Researcher: What surface does the binder cover? The target is a coiled coil domain-containing protein from Burkholderiales, and the binder is a nanobody.

Target sequence: MTARDTYVENMKLELDKLNDQLAALEAKAAHARQEAHEQYEQELTKLRAHARDALVKFEELTASGEASWHQWVSDMDRMRDAFIQSFHDAKSRL

Starting nanobody: QVQLVESGGGLVQPGGSLRLSCAASGSTVDIRAMGWYRQAPGEQRESVASMLSSGREIYADSVKGRFTISRDNAKNTVALQMNSLKPEDTAVYYCHALGRDQARIGSYWGQGTQVTVSS

The two are predicted to dock like this:
């Protein structure tokens, strides 16, 4: 197993966990009382944007080859970390 | 589930051309990116060309200027035009799709089609 394969598999698992958490928050928002709906939607909008950005970067990483994949690692890590931070921020406001 | 079916492989002389095609079928998955990988005997599978969901095309350095990827999103098909073929292009070529099934990322592969470049 190459270092690229390991990084890609681990990043997929991390993104899957974050997207599962986003799906759970979507479900929680659907059952929230009326006066909380605007606050949930504000946070969900931010989370969805981070999820989209991380997925696009993951597409770029996955399309890379063994000679070029490491040039995407810094950006991929940054997108994953921003996604994580967005959850921490959302939790503090909800 | 996504099923990917490749076609267009074969035997061709150096300097010749082939066009590979791949169709995705039977899927409720959100197909994000499609592309081509290849593997020669005893070597690792390597990325050849990909079409990302943004429309961005990514090519291996070894095929730039010779190969062109195209995609028909309405039919979920991707094609690889391979020109100026060399013996080192000999490999099994696999169609690949990256998609999203609900919240989870999925990676899907075809069975492969043999391309042989030889006198």
């Amino acid at each position: 197993m190459t270092a690229r394969d390991t990084y890609v598999e681990n990043m997929k698992l991390e993104l899957d966990k974050l997207n599962d958490q986003l799906a759970a928050l979507e479900a929680k928002a659907a059952h929230a009382r009326q006066e909380a709906h605007e606050q949930y939607e504000q946070e969900l909008t931010k989370l969805r944007a981070h999820a989209r950005d991380a997925l696009v970067k993951f597409e770029e990483l996955t399309a890379s080859g063994e000679a070029s994949w490491h040039q995407w690692v810094s950006d991929m890590d940054r997108m994953r970390d921003a996604f994580i931070q967005s959850f921490h921020d959302a939790k503090s406001r909800l | 589930q996504v099923q990917l079916v490749e076609s267009g492989g074969g035997l061709v002389q150096p300097g010749g051309s082939l066009r590979l095609s791949c169709a995705a079928s039977g899927s409720t998955v959100d197909i994000r990116a499609m592309g081509w990988y290849r593997q020669a005997p005893g070597e690792q599978r390597e990325s050849v060309a990909s079409m990302l969901s943004s429309g961005r095309e990514i090519y291996a350095d070894s095929v730039k200027g010779r190969f062109t990827i195209s995609r028909d999103n309405a039919k979920n098909t991707v094609a690889l035009q391979m020109n100026s073929l060399k013996p080192e292009d000999t490999a099994v070529y696999y169609c690949h799709a990256l998609g999203r099934d609900q919240a989870r990322i999925g990676s899907y592969w075809g069975q492969g089609t043999q391309v042989t470049v030889s006198s």

Modeller: It covers a helical face, where the target's Leu15, Leu55 and Phe58 offer hydrophobic surface and Asp16, Asp20, Glu59 and Glu60 supply negative charge. Nanobody numbering is sequential along the chain. All structures and binding effects here are computed predictions, not experimental findings.

Researcher: What does R100L do? The binder's Arg100, in CDR3, rests against the target's Leu55.

Modeller: It is expected to enhance affinity, and the variant becomes the current lead. Leu100 keeps that contact, probably suiting a hydrophobic partner better than a charged side chain does.

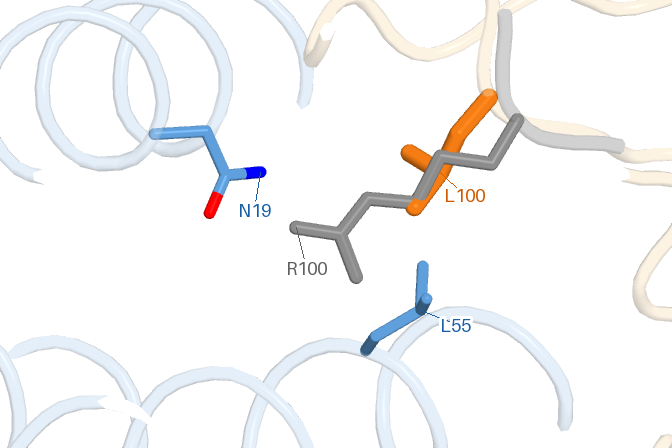
R100L near the target's Asn19 and Leu55, with the old side chain gray, the new one orange and target residues blue. Here and below, any dashes link polar atoms that lie close in one sampled model; the description keeps to bonds found in a majority of the models.

Researcher: What about A33H, S53R, R104V and I105Y together? The binder's Ala33 touches the target's Glu59, and Ser53 hydrogen-bonds to it. Arg104 contacts Asp16 and forms a salt bridge with Asp20. Ile105 lies against Lys12, Leu15, Leu55 and Phe58, its backbone bonding to Lys12 and Asp16.

Modeller: Predicted affinity decreases sharply, and the nanobody sits differently. His33 and Arg53 only graze the target, Val104 has no steady partner, and Tyr105 keeps just Leu55. Losing polar anchors and hydrophobic packing together could explain it.

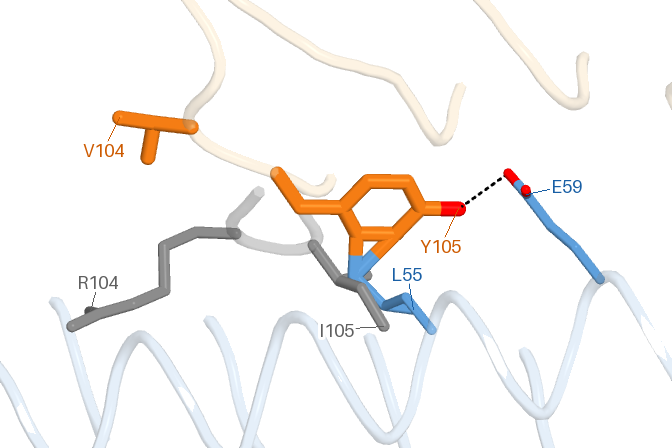
I105Y and R104V with the target's Leu55 and Glu59, the earlier binder overlaid on the variant's pose.

Researcher: And Q102Y? The binder's Gln102, in CDR3, makes no steady target contact.

Modeller: Predicted affinity is essentially unchanged, so the current lead stays. The tyrosine finds no lasting partner either.

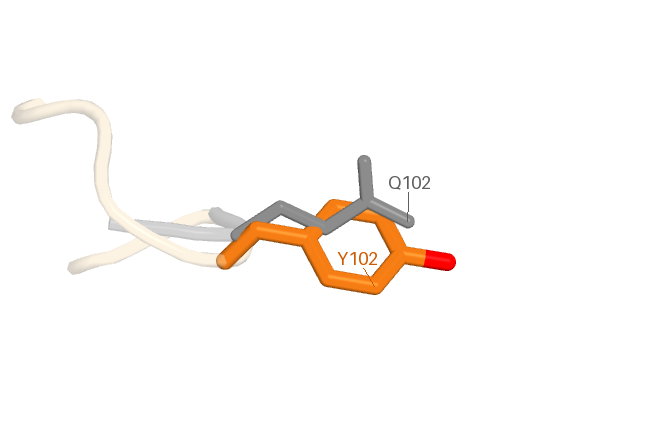
Q102Y, with no target residue close enough to draw.

Researcher: Suppose Q102Y comes with A33V, A103P and G106D. The binder's Ala33 in CDR1 touches the target's Glu59, and Ala103 touches Asn19. Gln102 and Gly106 have no steady partners.

Modeller: This variant is predicted to bind more tightly, and all four changes carry forward. Tyr102 now lies against the target's Asn19 and Ala23 and hydrogen-bonds to their backbones. Pro103 contacts Asn19 and Asp20, with a backbone bond to Asn19. Asp106 forms a salt bridge with Lys12, and Val33 stays on Glu59, though the binder's Leu100 leaves Leu55. Since tyrosine did nothing alone, proline may shape the loop to present it, but this step cannot apportion credit.

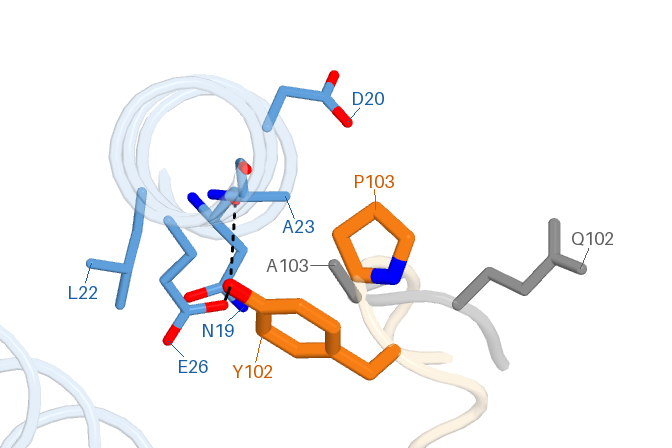
A103P and Q102Y beside the target's Asn19, Asp20, Leu22, Ala23 and Glu26.

Researcher: How do Y102R and P103R fare? Those binder residues cover the target's Asn19, Asp20 and Ala23.

Modeller: They are expected to reduce affinity. Arg103 reaches Ala23 and forms a salt bridge with Glu26, but Arg102 holds nothing steadily, and the binder's Asp106 loses Lys12. The new charge pair apparently cannot replace the fit around Asn19.

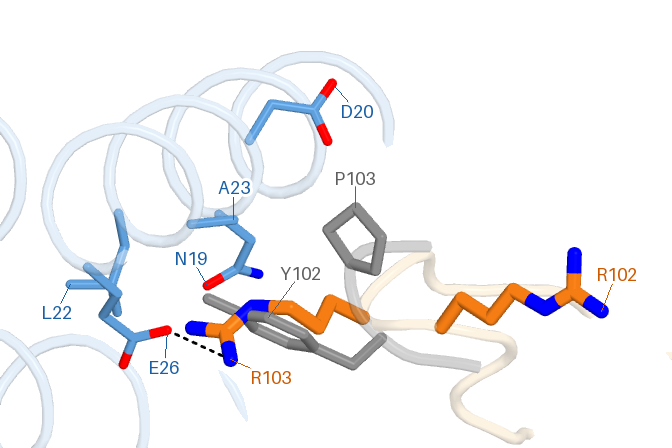
P103R and Y102R with the target's Asn19, Asp20, Leu22, Ala23 and Glu26.

Researcher: What about L98V with P103V? In CDR3, Leu98 touches the target's Phe58 and Glu59, while Pro103 sits on Asn19 and Asp20.

Modeller: The pair is predicted to destabilize the complex considerably. Val103 preserves proline's contacts, but the binder's Tyr102 loses Asn19, and the shorter Val98 touches Thr62 instead of its former partners. Lost reach at 98, an altered loop, or both may be responsible.

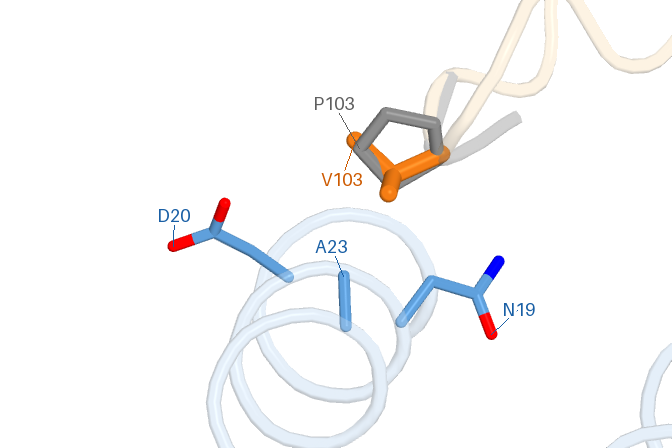
P103V beside the target's Asn19, Asp20 and Ala23.

Researcher: Take R32Y, L52I, I58V and Y102A. The binder's Arg32 lies on the target's Leu55 and forms a salt bridge with Glu59. In CDR2, Leu52 touches Glu60 and Ile58 grazes Ala63. Tyr102 holds Asn19 and Ala23.

Modeller: This scores far below the current lead, in a different pose. Tyr32 meets the target's Arg52, Ile52 meets the target's Val56, Val58 only brushes the surface, and Ala102 has no steady contact. Removing both a salt bridge and an aromatic anchor plausibly unsettles the nanobody.

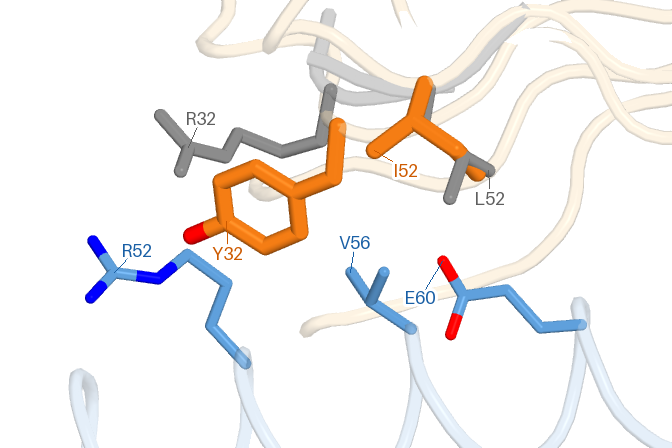
R32Y and L52I with the target's Arg52, Val56 and Glu60, the earlier binder overlaid on the variant's pose.

Researcher: And D30S, Y102Q, P103A and I105L? The binder's Asp30 has no steady partner. Tyr102 and Pro103 surround the target's Asn19, and Ile105 touches Leu15, Leu55 and Phe58.

Modeller: Predicted affinity decreases steeply. Leu105 keeps those hydrophobic partners and Ser30 stays free, but Gln102 merely grazes Asp20, Ala103 retains only packing against Asn19, and the binder's Asp106 loses its salt bridge. The reversions at 102 and 103 are the likelier cause.

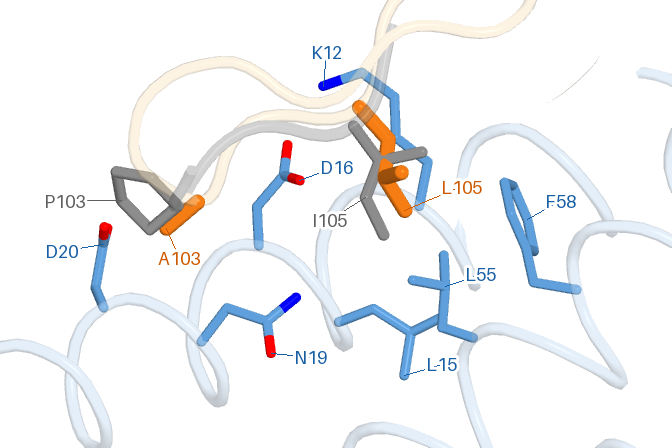
I105L and P103A with the target's Lys12, Leu15, Asp16, Asn19, Asp20, Leu55 and Phe58.

Researcher: What does L52R do alone? The binder's Leu52 rests on the target's Glu60.

Modeller: It is predicted to bind much more weakly. Arg52 forms salt bridges with Glu59 and Glu60, but the binder's Ser53 loses its hydrogen bonds to Glu59, and its Arg56 loses the bridge to Glu60. The arginine seems to compete for acids that already have partners, so matching charge is not enough.

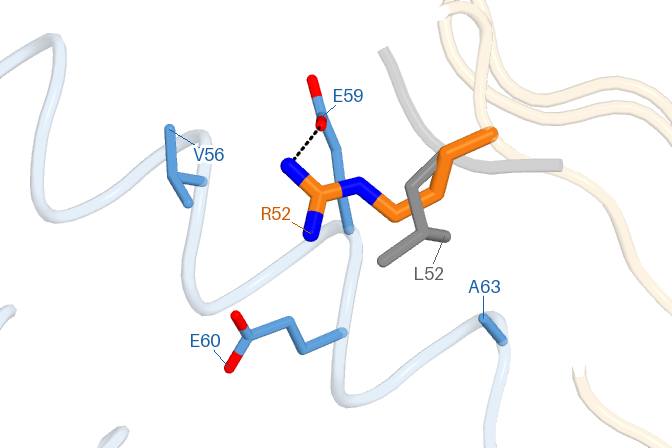
L52R among the target's Val56, Glu59, Glu60 and Ala63.

Researcher: And I58Q? The binder's Ile58 only just reaches the target's Ala63.

Modeller: It scores about level with the current lead and is not kept. Gln58 settles against Ala63, while the binder's Ser53 loses its backbone bond to Glu59. This peripheral position appears tolerant.

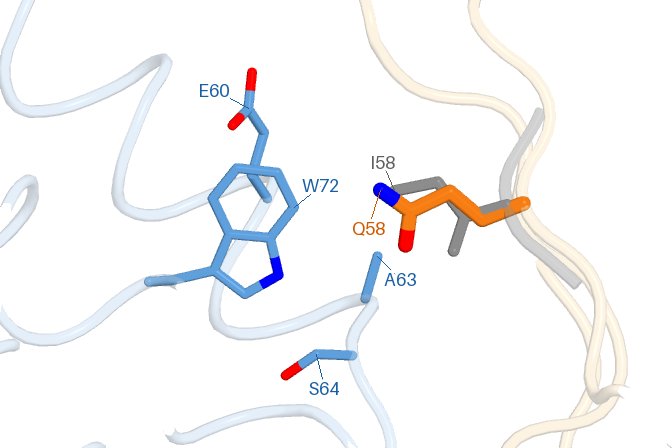
I58Q near the target's Glu60, Ala63, Ser64 and Trp72.

Researcher: How about D30S, I31L, Y102F and I105L? The first two binder positions have no steady partners. Tyr102 bonds to the target backbone at Asn19 and Ala23, and Ile105 sits on the hydrophobic patch.

Modeller: Predicted affinity decreases. Ser30 and Leu31 remain free, and Leu105 keeps the patch. Phe102 lies against the target's Asn19, Leu22 and Ala23 but lacks the hydroxyl for hydrogen bonding, and the binder's Pro103 loses its bond to Asn19. That suggests the hydroxyl matters, although the other changes could contribute.

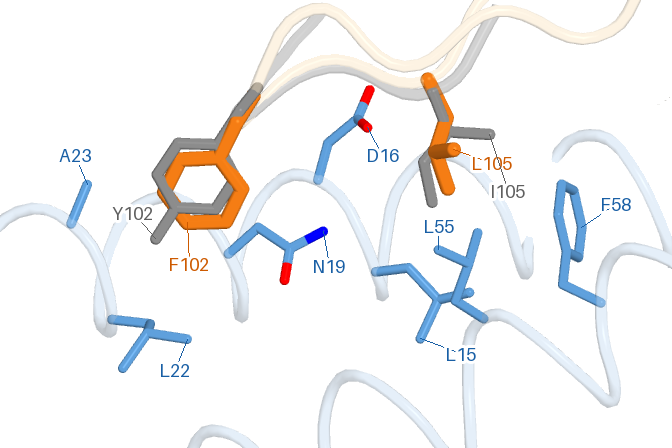
I105L and Y102F with the target's Leu15, Asp16, Asn19, Leu22, Ala23, Leu55 and Phe58.

Researcher: What about V33I, L52D, R56I and Y102V? The binder's Val33 touches the target's Glu59, Leu52 touches Glu60, Arg56 forms a salt bridge with Glu60, and Tyr102 holds Asn19 and Ala23.

Modeller: These are expected to reduce affinity greatly. No reliable pose emerges, so new contacts cannot be described. Adding an acid near the glutamates while removing a positive charge is plausibly unfavorable, as is losing the tyrosine.

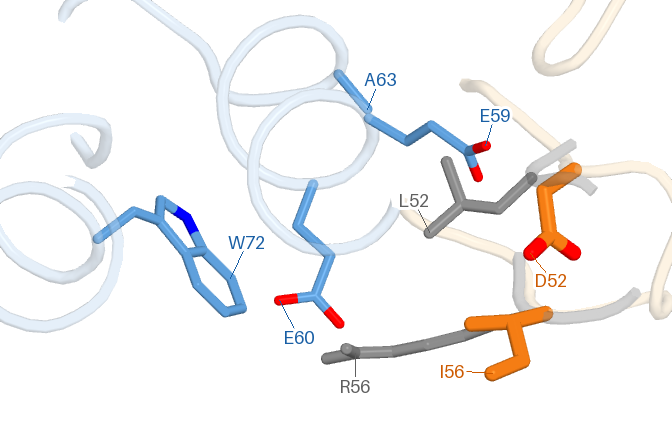
L52D and R56I with the target's Glu59, Glu60, Ala63 and Trp72, the variant overlaid on the earlier design's pose.

Researcher: And S50Q with S107F? The binder's Ser50, in CDR2, touches the target's Ala63. Ser107, in CDR3, has no steady contact.

Modeller: The pair is predicted to stabilize the complex, and this becomes the current lead. Gln50 stays on Ala63, while Phe107 nestles against the target's Val8, Phe58 and Thr62. The binder's Asp106 loses its salt bridge, Ser53 its backbone bond to Glu59, and Tyr102 its bond to Asn19. Extra hydrophobic burial probably outweighs those losses, though neither change is isolated.

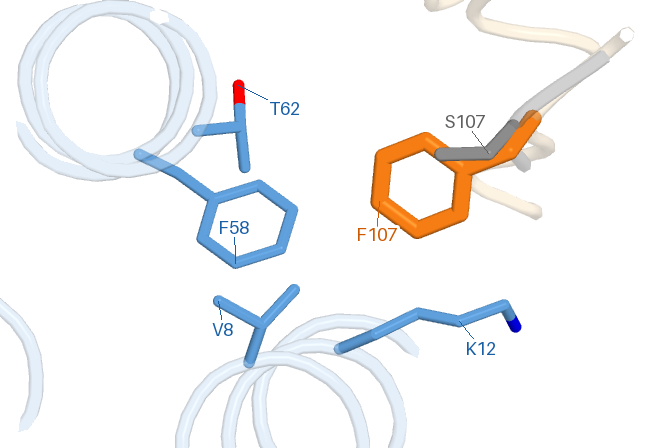
S107F with the target's Val8, Lys12, Phe58 and Thr62.

Researcher: What follows from V33S, Y102T, P103V and F107D? The binder's Val33 touches the target's Glu59. Tyr102 lies on Asn19 and Ala23, now bonding to Ala23 and Glu26. Pro103 touches Asn19 and Asp20, and Phe107 covers Val8, Phe58 and Thr62.

Modeller: The variant scores far below the current lead. Ser33 hardly reaches Glu59, Val103 keeps only Asn19, and neither Thr102 nor Asp107 has a steady partner. Removing both rings likely strips away much of CDR3's packing.

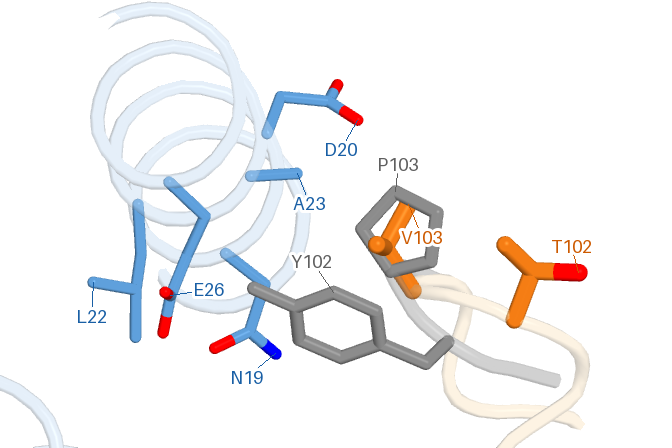
P103V and Y102T beside the target's Asn19, Asp20, Leu22, Ala23 and Glu26.

Researcher: And L98E, Y102M, R104K and I105T? The binder's Leu98 now touches the target's Phe58 and Thr62. Tyr102 holds Asn19, Ala23 and Glu26, Arg104 pairs with Asp20, and Ile105 covers the hydrophobic patch.

Modeller: Predicted affinity decreases greatly, and the placement is too uncertain to read contacts from. Putting charged and polar side chains against the target's Phe58 is one plausible cause.

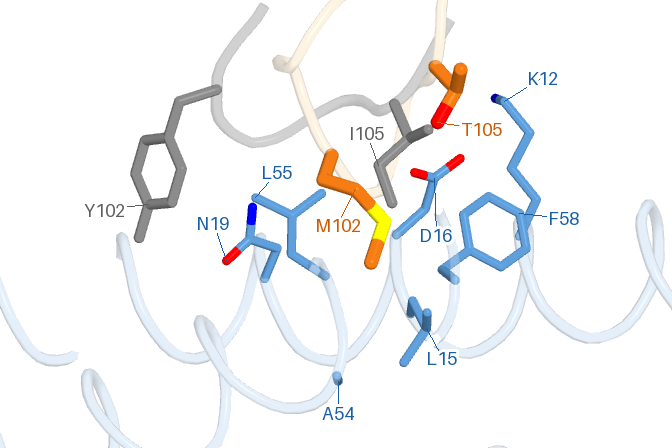
I105T and Y102M with the target's Lys12, Leu15, Asp16, Asn19, Ala54, Leu55 and Phe58.

Researcher: What about R32K, I58Q, L98I and I105R? The binder's Arg32 holds the target's Leu55 and Glu59, and Ile58 grazes Ala63. Leu98 touches Phe58 and Thr62, and Ile105 touches Leu15, Leu55 and Phe58.

Modeller: This is predicted to bind far more weakly, again without a dependable pose. I58Q was neutral alone, which points toward the other changes. A charge at 105, facing hydrophobic side chains, is the clearest suspect.

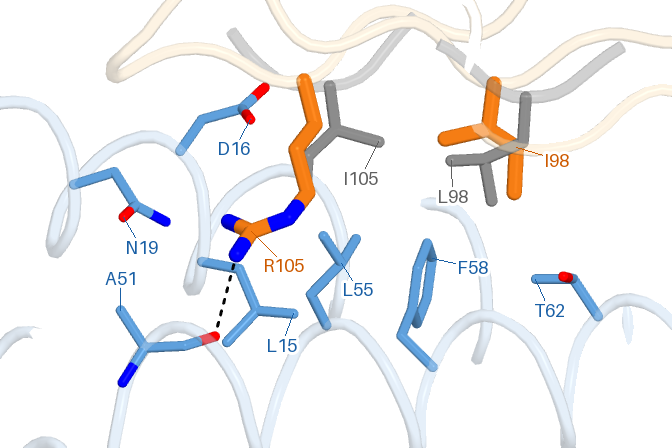
I105R and L98I with the target's Leu15, Asp16, Asn19, Ala51, Leu55, Phe58 and Thr62.

Researcher: Which design is best overall?

Modeller: The one carrying A33V, S50Q, R100L, Q102Y, A103P, G106D and S107F. It scores far above the start, with a confidently predicted interface.

Final nanobody: QVQLVESGGGLVQPGGSLRLSCAASGSTVDIRVMGWYRQAPGEQRESVAQMLSSGREIYADSVKGRFTISRDNAKNTVALQMNSLKPEDTAVYYCHALGLDYPRIDFYWGQGTQVTVSS

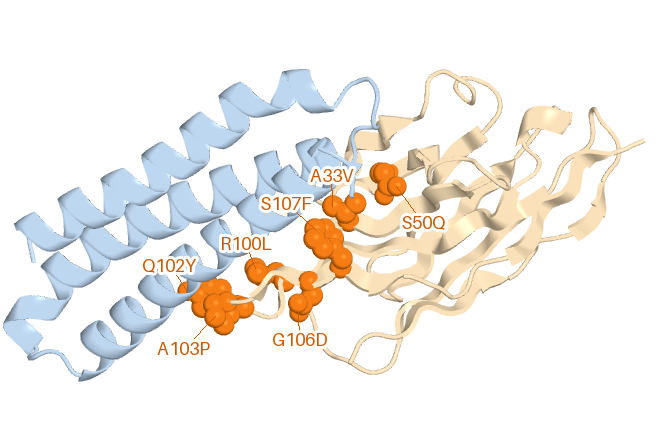
The whole final complex, with the target pale blue, the binder pale orange and side chains that differ from the start as orange spheres.

Researcher: So what does this target want from a binder?

Modeller: The predictions favor hydrophobic CDR3 side chains, Leu98, Ile105 and Phe107, over the target's Val8, Leu15, Leu55, Phe58 and Thr62, with leucine rather than arginine at binder position 100. Around the target's Asn19 and Ala23, they favor a hydrogen-bonding tyrosine at 102 accompanied by proline at 103.

The favored design also keeps its polar anchors: Arg104 to the target's Asp20, Arg32 and Ser53 to Glu59, and framework Tyr37 to the backbone of Thr62. Val33 and Leu52 lie against the glutamates, and Gln50 against Ala63.

The predictions argue against arginine at binder position 52, where new salt bridges displace existing bonds. Less certainly, because those changes come in groups, they disfavor shrinking the side chains at 98 and 102, or placing charge against the hydrophobic patch.